We started from a 63-residue minibinder, modelled with two helices lying against the putative lipoprotein LprB of Mycobacterium bovis.

The target sequence: CSDSGDNKPGATIPSTPANAEGRHGPFFPQCGGVSDQTVTELTRVTGLVNTAKNSVGCQWLAGGGILGPHFSFSWYRGSPIGRERKTEELSRASVEDINIDGHSGFIAIGNEPSLGDSLCEVGIQFSDDFIEWSVSFSQKPFPPPCDIAKELTRQSIANSK

The starting binder: DRLRTNLRYWLESLQRMVARMEFFLERFREFYGDDDEDPTVKDFKKSLKFVRRQMKEIRELLA

The two are predicted to dock like this:
């Protein structure tokens, strides 16, 4: 009797009309089920503050500052991953196909001349939904962003229902 | 310069985040009714407030 009609966003909320006939992927808990501690451990950035924390996404900033590193999780219900991929192709140094735990998507690298490949974003499709993890650093040294983005994605997939 | 270019891309990403949050909140209220004490509604309102402030700060730096 855990099914409640008034407090479970996501799987119980109607998708957009364009995707009403499609199949939804799994339910993703808030932040993809990834704790603040896990984000801190993987990124090695302390003092993270959530500047968004809700059923469609989460964002972390260092001390809330816009000039520091930032990390985010997004859950797109009933939205085409291809549109997101096209946007990434216009702005990122590279965008490639990826498969994580049997699920197809993209991995995109952002380059900053003074930092190198300091940003990585992973988007993974689940039927007519997709999730995206974004990892962006603002100063050296930093752990490899794509290793982090892929691991965060693996954990969100494992946490999905 | 490069800082400004990166801030513009991030601003665009934040704009999409706001749009997604606003759309979901509108659909949530349509489906479940208006209740500002609902935890889901509170989460969205808090997130929107913070992200909109971030966007304002970024715009000021870009001005």
């Amino acid at each position: 009797c855990s099914d409640s009609g008034d407090n479970k966003p996501g799987a119980t909320i109607p998708s957009t009309p364009a995707n009403a006939e499609g199949r939804h992927g799994p339910f993703f808990p808030q932040c993809g089920g990834v704790s603040d501690q896990t984000v801190t451990e993987l990124t090695r950035v302390t003092g993270l503050v959530n500047t968004a924390k809700n059923s469609v996404g989460c964002q972390w900033l260092a001390g809330g500052g816009i000039l520091g590193p930032h990390f985010s999780f997004s859950w797109y219900r009933g939205s085409p991953i291809g549109r997101e991929r096209k946007t990434e192709e216009l702005s990122r140094a590279s965008v490639e196909d990826i498969n994580i735990d049997g699920h197809s998507g993209f991995i995109a690298i952002g380059n900053e001349p003074s930092l190198g490949d300091s940003l990585c974003e992973v988007g993974i499709q689940f039927s007519d939904d997709f999730i995206e993890w974004s990892v962006s650093f603002s100063q050296k040294p930093f752990p490899p962003p794509c290793d982090i983005a892929k691991e965060l994605t693996r954990q969100s997939i494992a946490n999905s229902k | 310069d490069r800082l400004r270019t990166n801030l513009r891309y991030w601003l665009e990403s934040l704009q999409r985040m706001v749009a997604r949050m606003e759309f979901f909140l509108e659909r949530f209220r349509e489906f479940y009714g208006d209740d500002d004490e609902d935890p889901t509604v509170k989460d969205f309102k808090k997130s929107l407030k913070f992200v909109r402030r971030q966007m304002k700060e970024i715009r000021e730096l870009l001005a």

Helix 1 made most of the contacts. Its W10 sat against target L61, I66 and H70, its R20 reached target S74 and Y76, and its F24, F28 and Y32 gathered around I13 in a target loop. Helix 2 ran along the target strand from T51 to N54. Every structure and change in binding here was computed, not measured.

## Mutant 1: R2A+L3I+F31R+S47D

Introducing R2A+L3I+F31R+S47D lowered predicted binding sharply. The binder could no longer be placed reliably, so we had no new contacts to read. Its S47 had hydrogen-bonded to target K53 and N54, but with four replacements at once, we couldn't blame that position.

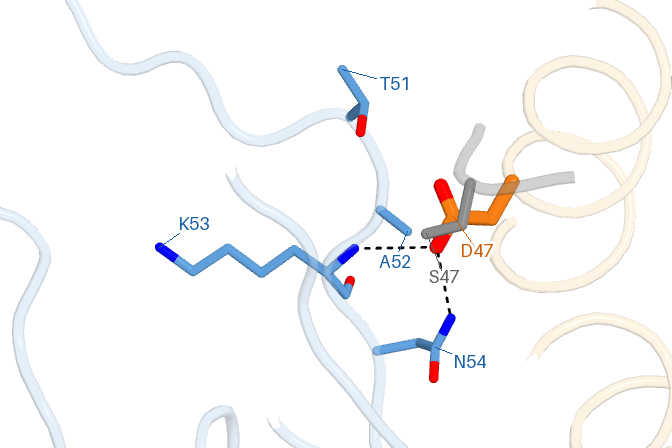
S47D beside target T51, A52, K53 and N54, with the old side chain gray, the new one orange and target residues blue. Only one of the repeated predictions is pictured each time, with dashes for its possible hydrogen bonds; the description keeps to bonds found in a majority of the models.

## Mutant 2: W10L

W10L was classed as strongly affinity-enhancing in the prediction, and became our working design. Leucine touched the same target residues as tryptophan, L61, I66 and H70, but the binder shifted, and its R2 gained hydrogen bonds to target E112 and S138. Perhaps the smaller hydrophobic side chain let the helix settle better on this largely nonpolar patch.

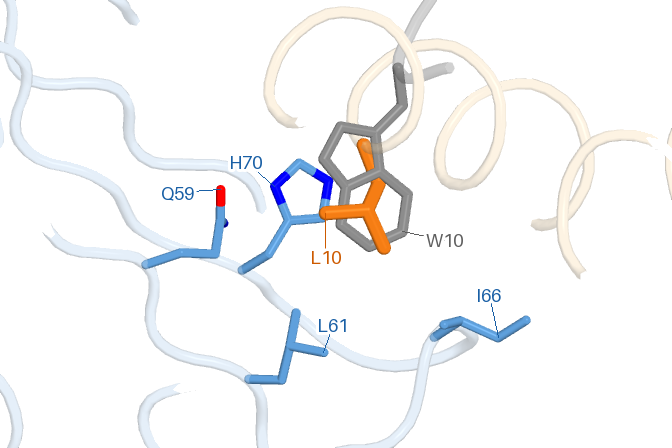
W10L among target Q59, L61, I66 and H70.

## Mutant 3: D35Y+F50N

Let's talk about D35Y+F50N. It hardly changed predicted binding, so we left it behind. Tyrosine gave up the salt bridge from binder D35 to target K8, while asparagine rested on target T51 as phenylalanine had. Neither the bridge nor the ring appeared essential.

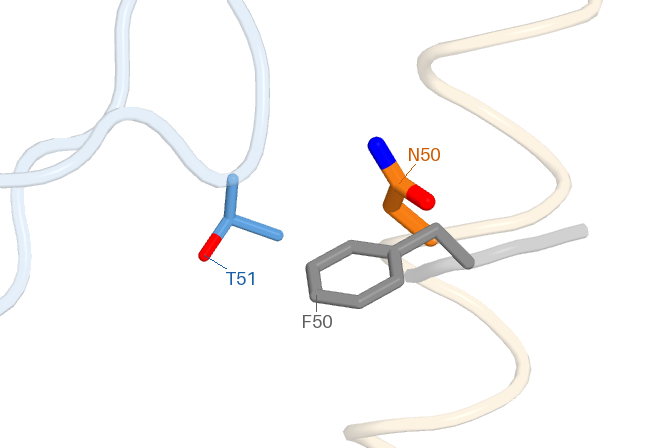
F50N next to target T51.

## Mutant 4: N6I+F28R+F50N+V51M

A quick pass on N6I+F28R+F50N+V51M: it seemed to hurt modelled binding. Isoleucine couldn't reproduce the hydrogen bonds from binder N6 to target L67, G68 and H70. Binder R28 lost target I13 and N50 lost target T51, although the new methionine reached target T51, A52 and Q59. Any of those losses could have contributed.

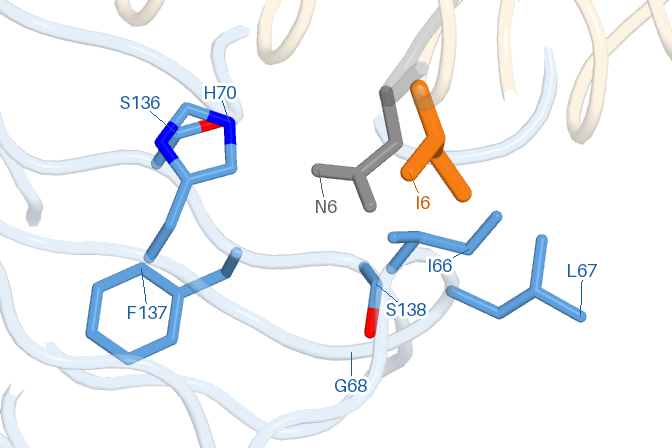
N6I near target L67, G68, H70 and S138.

## Mutant 5: R2A

Introducing R2A left predicted binding intact, and the working design stayed put. Alanine still lay against target E112 and L115, but the hydrogen bonds to target E112 and S138 disappeared. That suggested they hadn't been the main benefit of W10L.

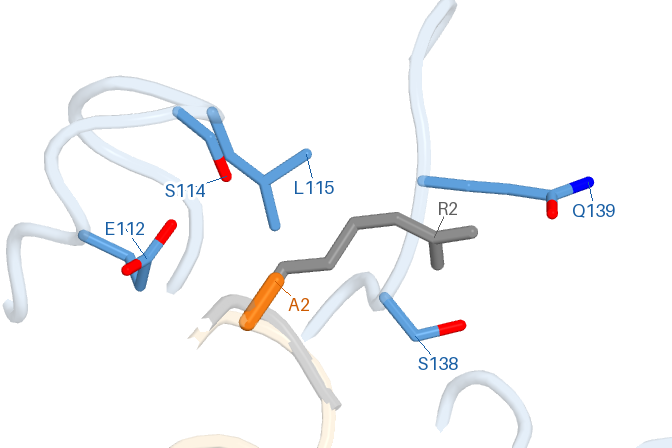
R2A beside target E112, L115 and S138.

## Mutant 6: Y9R+R27E

For Y9R+R27E, the computed verdict was slightly affinity-reducing. Binder Y9 had leaned on target R92 and L119; arginine kept the latter but brought a positive charge near R92, a plausible source of repulsion. Meanwhile, binder position 27 traded target I13 for N19, so the cause remained open.

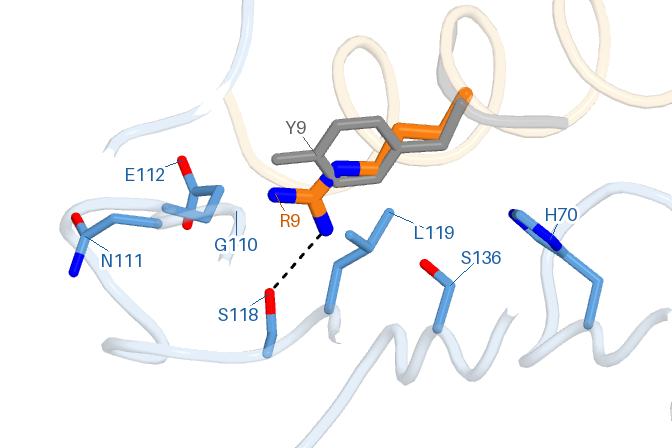
Y9R with target E112, S118 and L119.

## Mutant 7: T40D

Now let's talk about T40D. It made no real difference to expected binding and wasn't kept. Threonine had only grazed target P9, and aspartate only grazed target G10, A11 and S55, apparently leaving little to gain or lose in this pose.

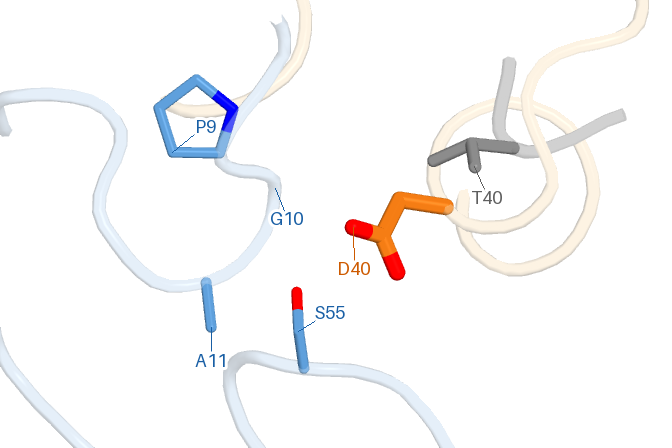
T40D near target P9, G10, A11 and S55.

## Mutant 8: N6I+L10R+F28Y+F44I

Briefly, N6I+L10R+F28Y+F44I appeared to weaken predicted binding. The binder moved, and its N6 hydrogen bonds vanished. Arginine at position 10 found polar partners in target S136 and the backbone of I66 and G68, but abandoned L61. Binder Y28 exchanged target I13 for P9, and I44 lost target V56. Poorer hydrophobic packing may have outweighed the new bonds.

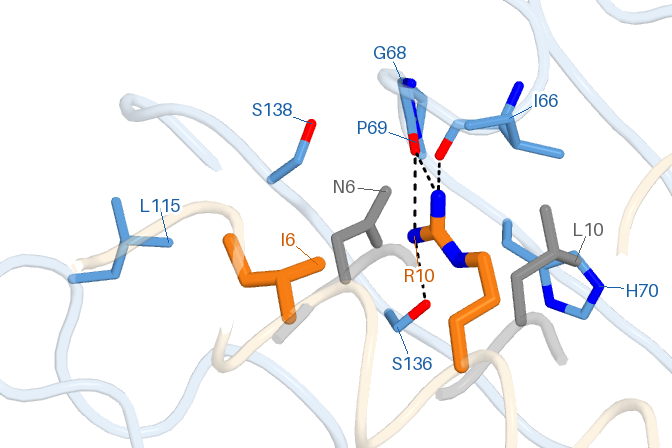
L10R and N6I among target I66, G68, H70, S136 and S138.

## Mutant 9: F24L

Introducing F24L lowered computed binding. Phenylalanine had spanned target I13 and V56, whereas leucine reached only I13. So hydrophobic character alone seemed insufficient here; the broad ring probably filled the space between those two target loops better.

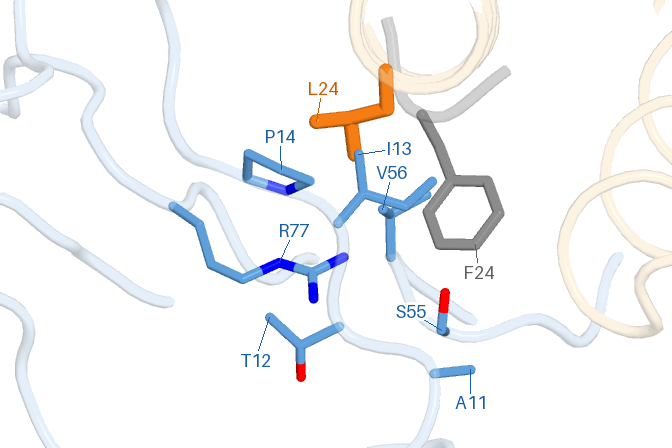
F24L beside target I13 and V56.

## Mutant 10: Y9E+R16K+R20Q+R27E

Y9E+R16K+R20Q+R27E was predicted to be strongly affinity-reducing. Binder R20 had hydrogen-bonded to target S74, Y76 and the V56 backbone; the shorter glutamine merely touched Y76. Binder E27 let go of target I13, and the pose changed. Salt bridges from binder E9 to target R92 and from K16 to target E84 didn't compensate. Losing the R20 network was a likely cause, though it wasn't isolated.

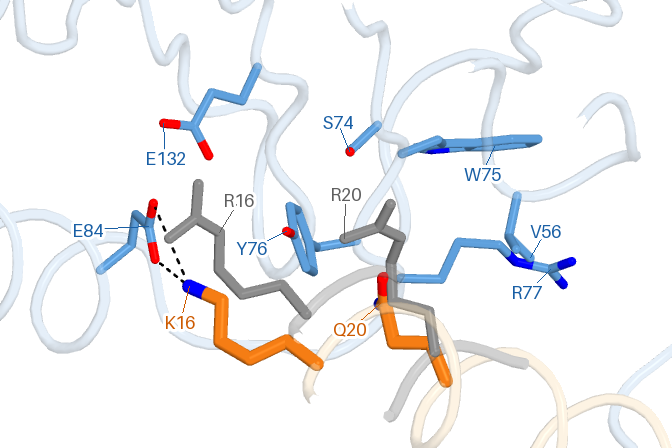
R20Q and R16K with target V56, S74, Y76 and E84.

## Mutant 11: F28M

Let's turn to F28M. It hurt predicted binding. Phenylalanine had rested on target I13, but methionine found no lasting partner, and binder F24 lost I13 too. The rigid ring may have supported that loop in a way a flexible chain couldn't.

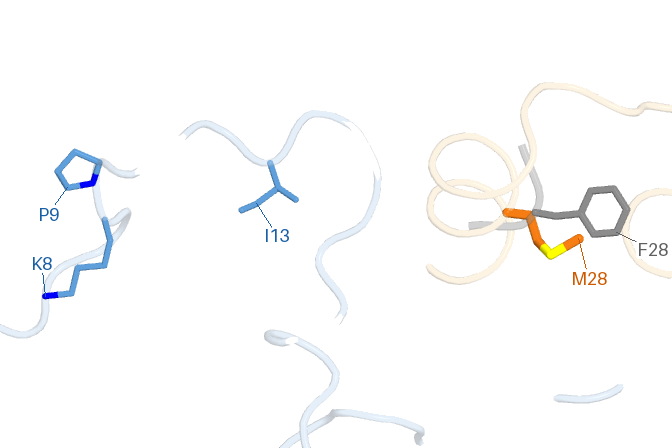
F28M near target K8, P9 and I13.

## Mutant 12: R2A+R16K

A quick look at R2A+R16K: it seemed to help modelled binding slightly, and both replacements joined W10L in the working design. Alanine stayed against target E112 and L115. Binder R16 had formed salt bridges with target E84 and E121; lysine paired with E84 and E88 instead. Since R2A alone had been neutral, lysine's fit to that acidic helix was the likelier contributor.

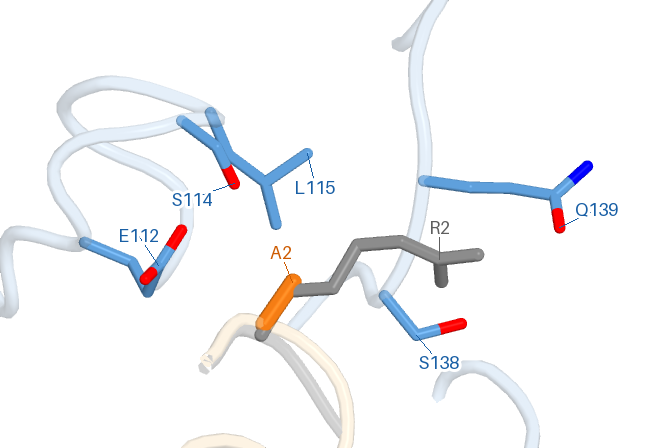
R2A alongside target E112, L115 and S138.

## Mutant 13: T40D

Introducing T40D into this updated design lowered predicted binding. Threonine had no stable contact here, while aspartate met target G10 and hydrogen-bonded to the A11 backbone. Elsewhere, binder F23 lost target P17 and F24 lost target V56. That last loss had also occurred when T40D was neutral, so the contacts didn't clearly explain the difference.

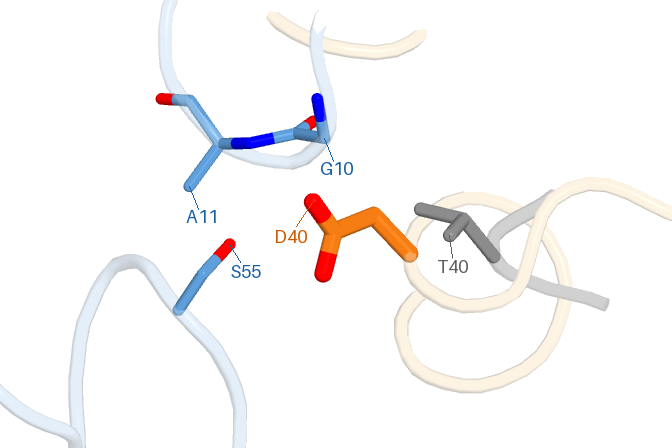
T40D beside target G10, A11 and S55.

## Mutant 14: R27D+F50T

R27D+F50T came out as affinity-neutral in the prediction and wasn't carried forward. Binder position 27 moved from target P17 to I13, and threonine only brushed target T51, where the ring had packed. Both binder positions seemed fairly permissive.

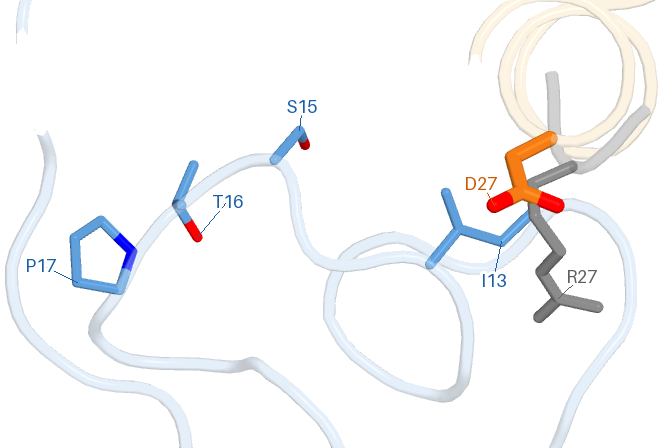
R27D near target I13, S15, T16 and P17.

## Mutant 15: D1N+L14N+F31E+F44T

Let's consider D1N+L14N+F31E+F44T. It helped predicted binding, and all four replacements entered the working design. Binder N14 hydrogen-bonded to target Q59, where leucine had simply packed. Binder T44 withdrew from target V56 and nearly from N54, which binder M21 and D43 now contacted. Binder positions 1 and 31 stayed peripheral. Pairing two amides or relieving crowding could have helped, but we couldn't assign the credit.

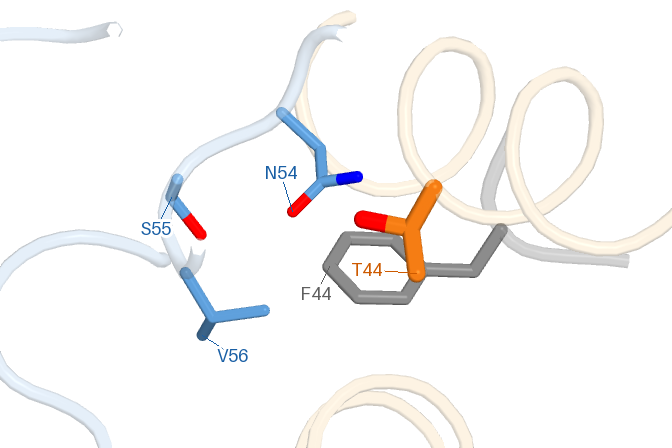
F44T beside target N54, S55 and V56.

## Mutant 16: N14Q+F23Q

In brief, N14Q+F23Q looked neutral for computed binding, and we kept neither. Binder Q14 preserved the hydrogen bond to target Q59, suggesting either amide could serve. Binder Q23 surrendered the ring's packing along target P14 to P17, perhaps offset by binder R27 reaching target P17 and A18.

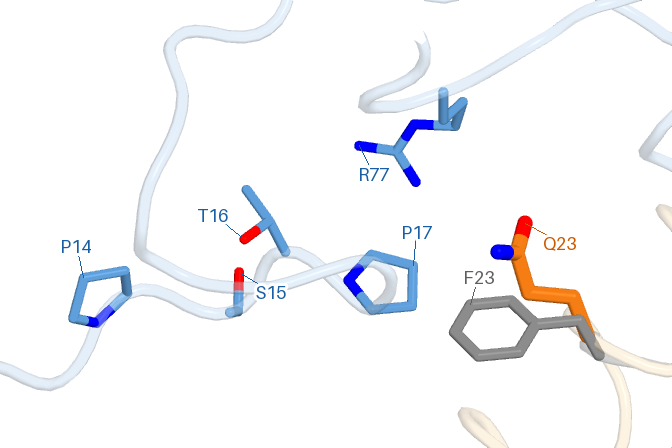
F23Q with target P14, S15, T16, P17 and R77.

## Mutant 17: N6V+Y9E+R27K+S47D

Introducing N6V+Y9E+R27K+S47D left expected binding about level, so the working design stood. Valine lost hydrogen bonds to target G68, H70 and S136, but binder E9 picked up the latter two. Binder K27 left target I13 and just skimmed P17, while D47 kept serine's contacts with target A52, K53 and N54.

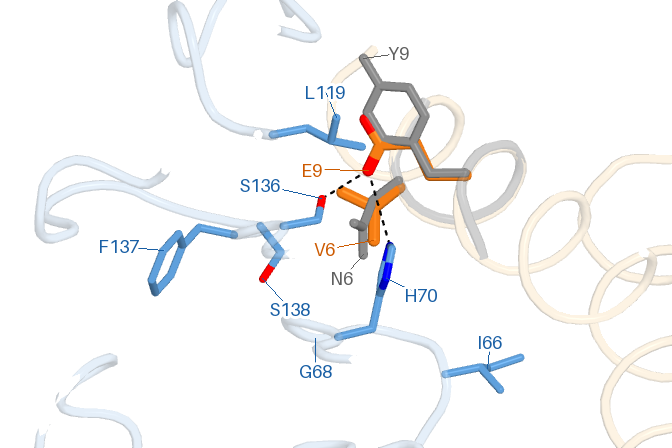
N6V and Y9E among target G68, H70, L119, S136 and S138.

## Mutant 18: N6V+S47D

N6V+S47D was classed as affinity-neutral by prediction and wasn't adopted. Valine retained only the packing against target S138, and aspartate again stood in for serine. Even without binder E9 to compensate, then, the N6 hydrogen bonds appeared dispensable in this background.

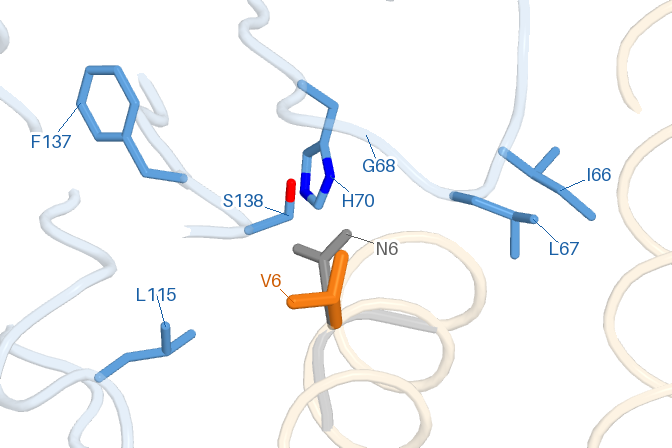
N6V near target G68, H70 and S138.

## The overall best

The best design was mutant 15, carrying D1N+R2A+W10L+L14N+R16K+F31E+F44T relative to the start. It was predicted to bind far better, with a confidently modelled interface.

Its sequence: NALRTNLRYLLESNQKMVARMEFFLERFREEYGDDDEDPTVKDTKKSLKFVRRQMKEIRELLA

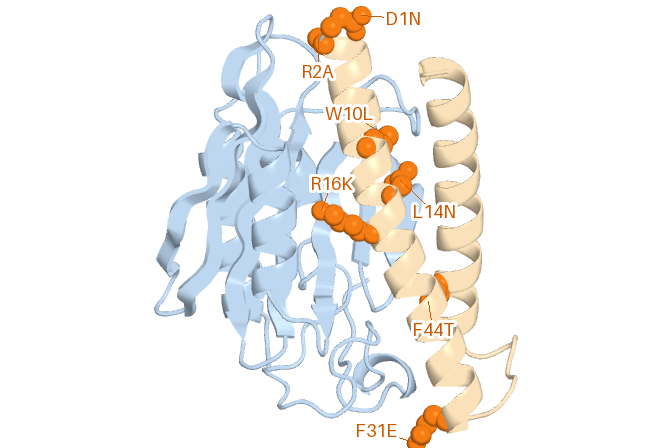
The final complex, with the target pale blue, the binder pale orange and side chains that differ from the start as orange spheres.

So what did LprB want from a binder? The predictions favored leucine over tryptophan at binder position 10, against target L61, I66 and H70, and phenylalanines at 24 and 28, around target I13. With less certainty, because the replacements came in groups, they favored arginine at 20 for target V56, S74 and Y76, lysine at 16 for target E84 and E88, and an amide at 14 for target Q59, together with a small threonine at 44.

Binder positions 2, 6, 23, 27, 47 and 50 each tolerated some change. The predictions argued against swapping the rings at 24 and 28 for leucine and methionine, and against aspartate at 40, which was neutral at best. More tentatively, they discouraged shortening binder R20 to glutamine, or placing arginine at 9, near target R92, or at 10, on the hydrophobic patch.